# Mutations in a minibinder against uridine phosphorylase

The starting design was a helical minibinder of 67 residues that laid its first helix across strands and loops of the target, uridine phosphorylase. Nothing was measured: all structures and effects on binding were computed.

Target sequence: MAKQYHIQLNKGEVGKYVLLPGDPGRVPQIAKFFDSAQQMAENREFVTYTGEVAGIPISATSTGIGCPSAAICVEELARIGAQVFIRVGTAGSLQENVDLGHLVVTTGSIRDEGTSRQYLPLSYPAVSDLGVTSALAEAAGKLGLPHHMGITHCKDAFYAEFTEGHPMSEDWTRRWTVWRRAGVLATSMESAAIFVIASIKGLRAGEVLAVVGLAYKDHPVLEGNKGIDEAIQVAIEAVKILEGKS

Starting binder: LTEEEEDEKAEKKQRRIIKRIRLKKAIKDGDDEPKELLEELLELNEDDGDEEEEELLEELAEELRRR

Structure prediction before any mutation:
Amino acid sequence: MAKQYHIQLNKGEVGKYVLLPGDPGRVPQIAKFFDSAQQMAENREFVTYTGEVAGIPISATSTGIGCPSAAICVEELARIGAQVFIRVGTAGSLQENVDLGHLVVTTGSIRDEGTSRQYLPLSYPAVSDLGVTSALAEAAGKLGLPHHMGITHCKDAFYAEFTEGHPMSEDWTRRWTVWRRAGVLATSMESAAIFVIASIKGLRAGEVLAVVGLAYKDHPVLEGNKGIDEAIQVAIEAVKILEGKS
Amino acid sequence: LTEEEEDEKAEKKQRRIIKRIRLKKAIKDGDDEPKELLEELLELNEDDGDEEEEELLEELAEELRRR
Repeated sequence: MAKQYHIQLNKGEVGKYVLLPGDPGRVPQIAKFFDSAQQMAENREFVTYTGEVAGIPISATSTGIGCPSAAICVEELARIGAQVFIRVGTAGSLQENVDLGHLVVTTGSIRDEGTSRQYLPLSYPAVSDLGVTSALAEAAGKLGLPHHMGITHCKDAFYAEFTEGHPMSEDWTRRWTVWRRAGVLATSMESAAIFVIASIKGLRAGEVLAVVGLAYKDHPVLEGNKGIDEAIQVAIEAVKILEGKS
Repeated sequence: LTEEEEDEKAEKKQRRIIKRIRLKKAIKDGDDEPKELLEELLELNEDDGDEEEEELLEELAEELRRR
């Protein structure tokens, strides 16, 4: 098996479980929660650490921002032996009861992005794996962390929700009203591609998001880094639950 | 190589990588039992004769002796 073009890794160099932050700078921070870890590769936005927790091989690989980069990441990781993908990301809340520092465990993702539609028609739902998602929720409950389960929104344009300065602002305001009234919990930028690609390959994906912004406000608030360490801990505990080592 | 043989090779490589990472941390942390991990890694490498792996293990063995 040849070395993967973007992530620059060979088969055997990643664990079955891979935690997927967007930010390459987050990868070493995630790896500090492992019992042991080592940097395996760094290329472009893709940084990989591999190690273990409770004897379970585990990796963290950054996806970069957005579904095109996340799709590359998941495609190449799958080719070299990754089987379970857990996005550990950040999100903007769409609901008043989903507050800064809370966690969101995604059950399905609105495909408001361009990448996943090149894989499957939009009528195909972007859903997480039931077992992985259940383990994430169980982990959050076990750790005593405020969390919510439900549908999240996936988009390509970070600033589309800001009500000033672009031609589609009125349309996005109407869309936000629709999503909020439909109970959508949060918005982020990688979920749909990860879920769709994992589904195509018969592999498993899940997602835990830390709320770092309030996207439902007229001027969306971006504050703090609350909940990020907690999301990491939830993902790691979920891996232990899935392997029966909790 | 057949697909089955490639998978077995990859699994063996992964076990070596994980054990080596574990050993490196044990040496850094000053743990009492890195010798057993080193012996396991040396045994795994005997069958394959991997010179790069042997060189890495010699570096770790020397690092262990210095502590």

Binder I17, I18 and I21 formed the nonpolar middle of the interface. Around them, binder D7, K13 and R22 made salt bridges with target K11, E13 and E52, respectively. Below, residues belong to the binder unless assigned to the target. Each variant was made from, and compared with, the best design so far.

## I17T+K24Y

I17T+K24Y replaced an isoleucine resting on target E13 and M40 and a lysine grazing target Q38. The pair was predicted to impair binding severely. The binder could not be placed reliably, perhaps because threonine offered target M40 less nonpolar surface.

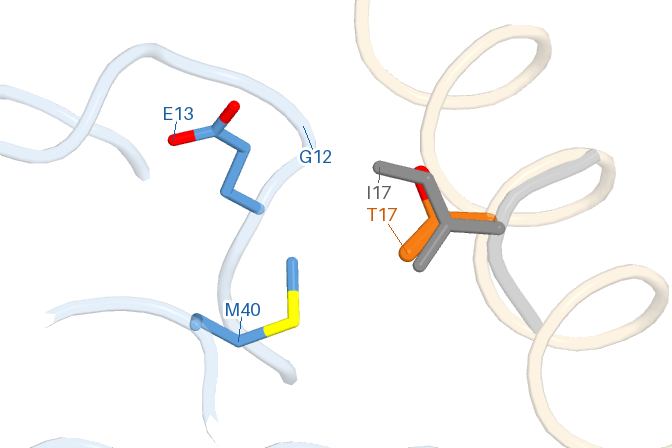
I17T near target G12, E13 and M40, with the old side chain gray, the new one orange and target residues blue. Throughout, dashed lines are the polar contacts of just the one model drawn; only those that persist from model to model count as bonds in the text.

## A10Y+I18V+R22H+K25H

Before these mutations, A10 touched target K11, I18 met target G51 and E52, R22 paired with target E52, and K25 lay against target D35 and S36. The variant was computed to be highly unfavorable, and its position was uncertain. Mostly neutral histidines probably suited the acidic residues poorly.

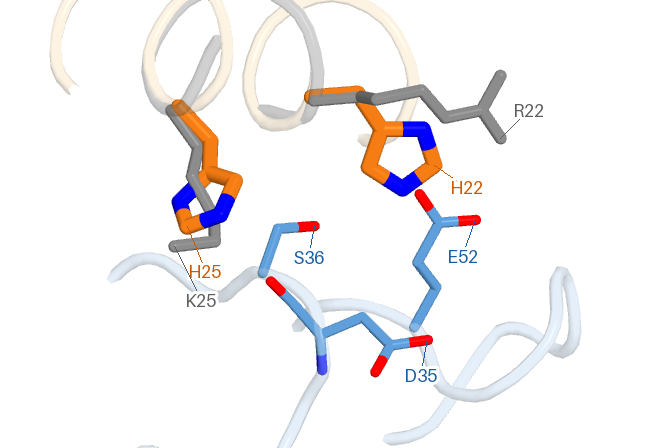
K25H and R22H, overlaid on the earlier pose, with target D35, S36 and E52.

## I17N+I21N

Asparagines replaced I17, on target E13 and M40, and I21, on target S36, A37 and Q38. Predicted binding was greatly impaired, with no dependable pose. Burying polar amides without hydrogen-bond partners is costly, which may explain it.

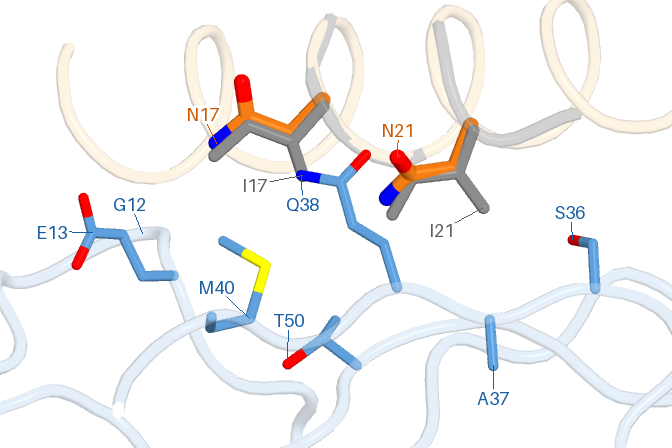
I21N and I17N, overlaid on the earlier pose, with target E13, S36, A37, Q38 and M40.

## Q14S+I17Y+I18K+I21T

This variant changed all three central isoleucines and Q14, which touched target G12 and hydrogen-bonded to the backbone of target V14. It was computed to be strongly unfavorable. No clear placement emerged, plausibly because the nonpolar face had become too polar.

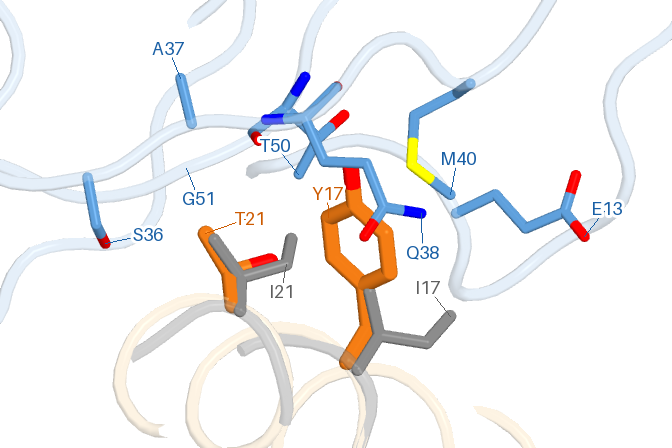
I17Y and I21T, overlaid on the earlier pose, with target E13, A37, Q38 and M40.

## D7E+A10W+I17L+I18V

D7 and A10 both contacted target K11, while I17 and I18 covered target E13, M40, G51 and E52. Mutating all four was predicted to impair binding sharply and left the pose unresolved. Tryptophan's bulk was one possible cause, though the conservative changes could also have mattered.

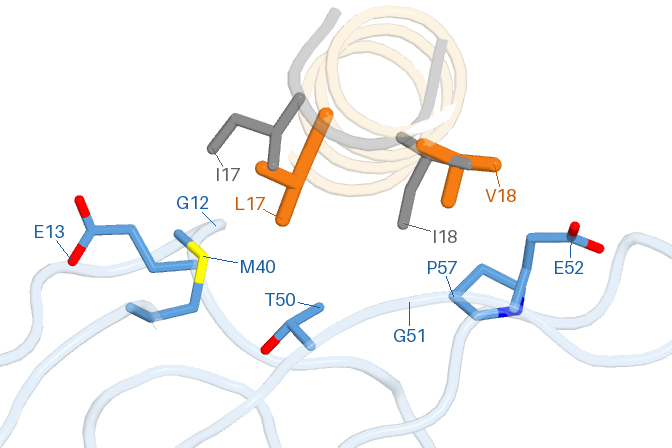
I17L and I18V near target E13, M40, G51 and E52.

## I18H+I21A+R22L+K24I

These mutations removed two central isoleucines, the arginine paired with target E52 and the lysine near target Q38. The computed effect was very unfavorable. Without a trustworthy pose, lost packing and charge pairing were only likely explanations.

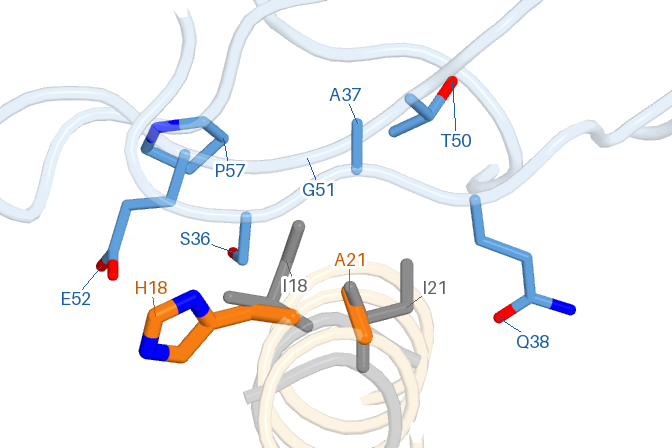
I21A and I18H near target S36, A37, Q38, G51 and E52.

## I21T+K25S

I21 and K25 together covered target D35 through Q38. Replacing them with threonine and serine was predicted to impair binding greatly. T21 kept the same neighbors, but S25 only brushed target D35 and S36, so losing lysine's reach and charge may have contributed.

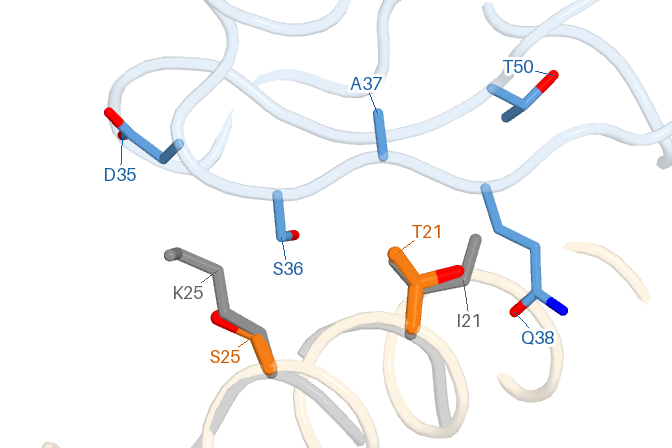
I21T and K25S near target D35, S36, A37 and Q38.

## I21A+L56Q

I21 sat against target S36, A37 and Q38, whereas L56, in helix 3, had no lasting target contact. I21A+L56Q was computed to be favorable and became the best design so far.

A21 kept target S36 and A37, while target Q38 gained a hydrogen bond from R20 and a faint contact from Q56. I17 reached target T50 and R22 settled against target E52, although I18 lost target G51. The smaller alanine may have let the helix reseat, but neither mutation was tested alone.

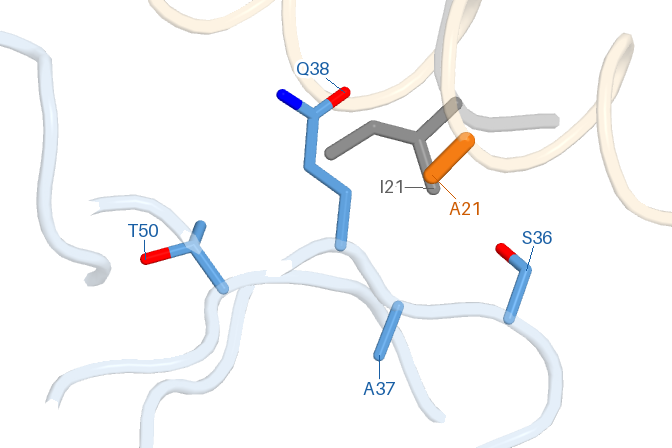
I21A near target S36, A37, Q38 and T50.

## R20L+R22W

Nonpolar residues replaced R20, hydrogen-bonded to target Q38, and R22, paired with target E52. This was predicted to impair binding severely. The placement became uncertain, probably because neither new side chain could reproduce its arginine's polar interaction.

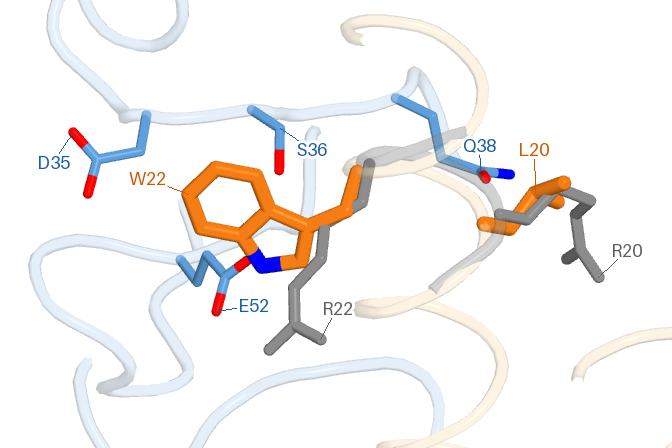
R22W and R20L, overlaid on the earlier pose, with target D35, S36, Q38 and E52.

## Q14V+R22N

Q14 bonded to the backbone of target V14, and R22 to the carboxylate of target E52. Q14V+R22N was computed to be strongly unfavorable. V14 touched target G12 and P57 and made a backbone hydrogen bond with that glycine. N22 hydrogen-bonded to target S36 and E52, while K25 lost target S36. Neutral hydrogen bonds may have been a poor substitute for the salt bridge.

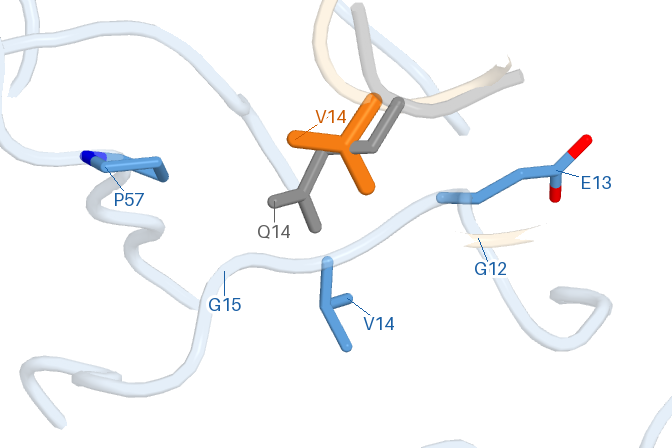
Q14V near target G12, V14 and P57.

## Q14L+I17V+I18V+P34A

Q14 contacted target G12 and V14; I17 met target E13, M40 and T50; I18 met target E52 and P57. P34, in helix 2, had no stable contact. Together the four mutations were predicted to improve binding, and they were carried forward.

L14 lay against target G12, V14, G15 and P57, with a backbone-to-backbone hydrogen bond to target G12. V17 kept target M40 and T50, and V18 kept both its neighbors. K13 gained target G12 and A21 gained target Q38, while R22 retained its salt bridge but lost its packing. Leucine plausibly fitted this loop surface better, though its contribution was not isolated.

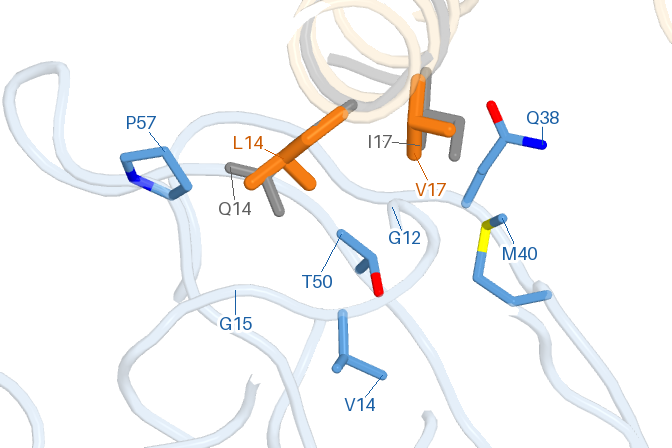
Q14L and I17V near target G12, G15, M40, T50 and P57.

## D32P+E36A

Neither D32 nor E36, both in helix 2, held a target contact. D32P+E36A left predicted binding about the same and was not kept. Both positions stayed off the interface; the bond from R20 to target Q38 disappeared without evident cost.

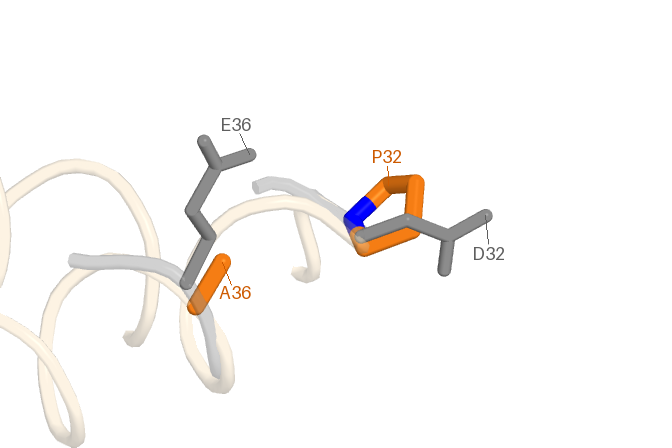
D32P and E36A, with no target residue close enough to draw.

## L14Y+R20T

L14 nestled among target G12, V14, G15 and P57, and R20 bonded to target Q38. L14Y+R20T was computed to be unfavorable. Y14 hydrogen-bonded to the backbone of target G51 but lost target G15, and V18 lost target P57. T20 touched target Q38, which gained hydrogen bonds from V17 and K24. The extra bonds apparently did not make up for disturbed packing.

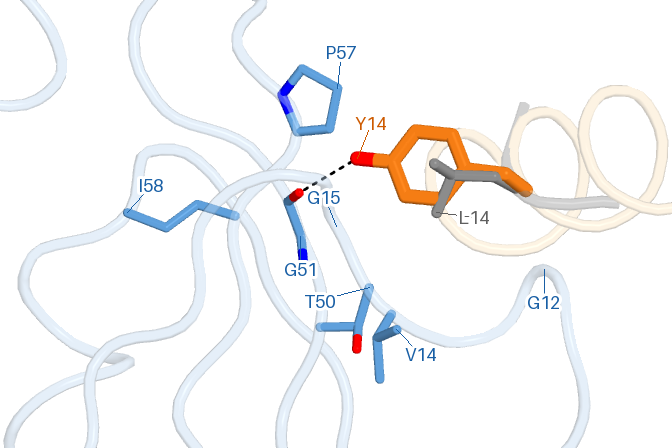
L14Y near target G12, G15, G51 and P57.

## T2S+L14E+A21V+K28R

T2 and K28 had no persistent contacts, L14 faced the target's G12 loop, and A21 touched target S36 through Q38. Changing all four was predicted to impair binding heavily. No reliable pose remained; a buried charge at 14 or renewed bulk at 21 could have been responsible.

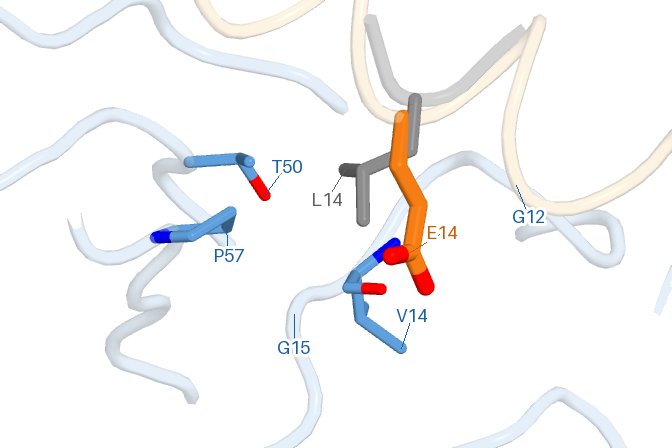
L14E, overlaid on the earlier pose, with target G12, V14, G15 and P57.

## K24Q+D32P

K24 skimmed target Q38, and D32 lay outside the interface. The computed effect of K24Q+D32P was roughly neutral, so the best design so far stood. Q24 made only glancing contact with target A37 and Q38, consistent with a peripheral role.

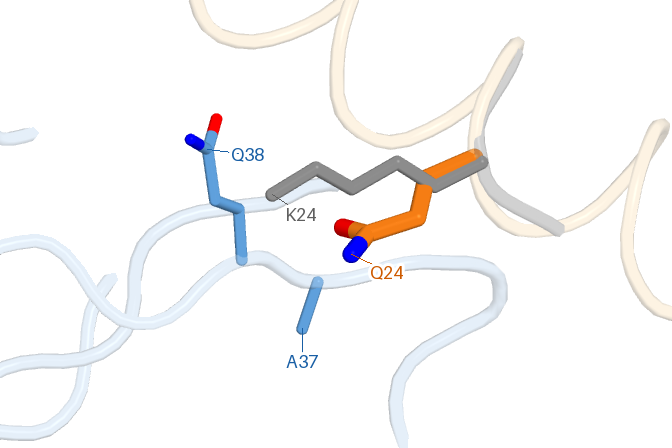
K24Q near target A37 and Q38.

## K24Q+E52K

K24Q, beside target Q38, was next combined with a charge reversal at binder E52, a helix 3 residue without steady contacts. Predicted binding was essentially unchanged, and the pair was not retained. Q24 and K52 merely grazed target Q38 and M40, respectively, probably too lightly to matter, while R20 added packing against target Q38.

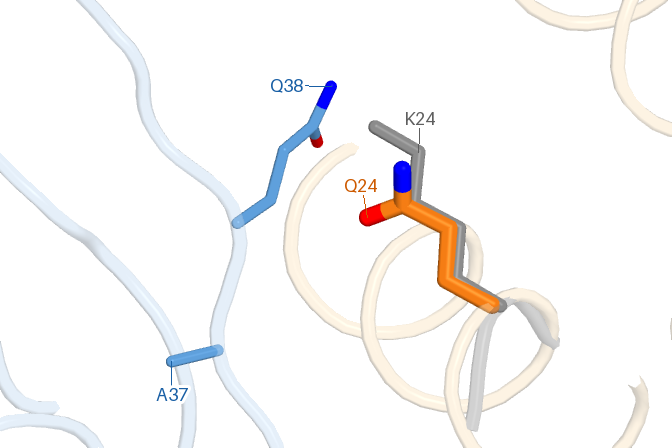
K24Q beside target A37 and Q38.

## L14A+V17L+R22I+Q56M

L14 occupied the target's G12 loop, V17 covered target M40 and T50, R22 paired with target E52, and Q56 brushed target Q38. This variant was computed to be unfavorable. The binder adopted a different pose: A14 met target Q38, I22 lay on target G12 through G15, and L17 and M56 had no steady partners. Losing both the leucine and the salt bridge may have released the helix.

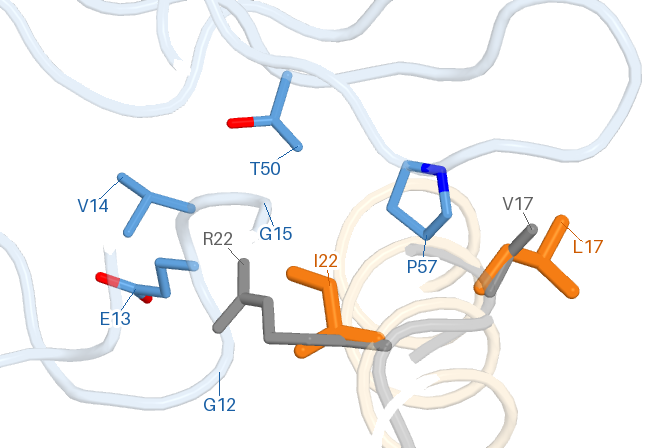
R22I and V17L, with the old binder overlaid on the new pose, near target G12, E13, V14 and G15.

## The resulting design: Q14L+I17V+I18V+I21A+P34A+L56Q

Best overall sequence: LTEEEEDEKAEKKLRRVVKRARLKKAIKDGDDEAKELLEELLELNEDDGDEEEEEQLEELAEELRRR

This design was predicted to bind far better than the start, with a confidently modelled interface.

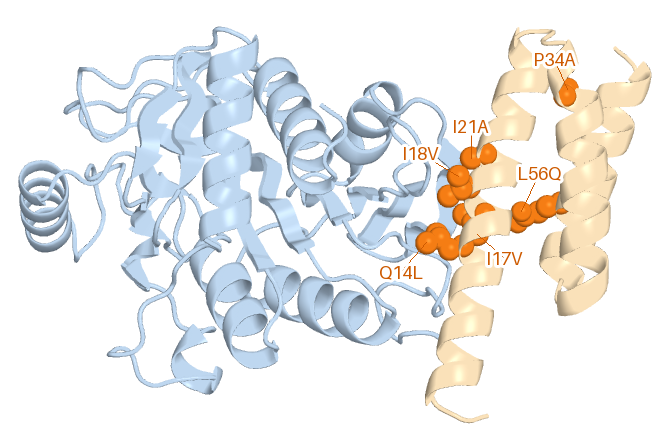
The final complex, with the target pale blue, the binder pale orange and side chains differing from the start as orange spheres.

## What the predictions favor

Helix 1 carried the interface. The predictions favored a compact aliphatic center: leucine at 14 against target G12, V14, G15 and P57, valine at 17 on target M40 and T50, valine at 18 on target E52 and P57, and alanine at 21 over target S36 through Q38. These preferences came from combinations; I18V and I21A also appeared in strongly unfavorable variants.

Around that center, the favored design kept complementary charges: D7, K13 and R22 opposite target K11, E13 and E52, and K25 beside target D35. A10 touched target K11, and E6 and R20 hydrogen-bonded to the target's M1 backbone and Q38, respectively.

The predictions disfavored variants that put polar or aromatic side chains in the center or replaced R22 or K25. Peripheral changes such as K24Q, D32P, E36A and E52K made little computed difference.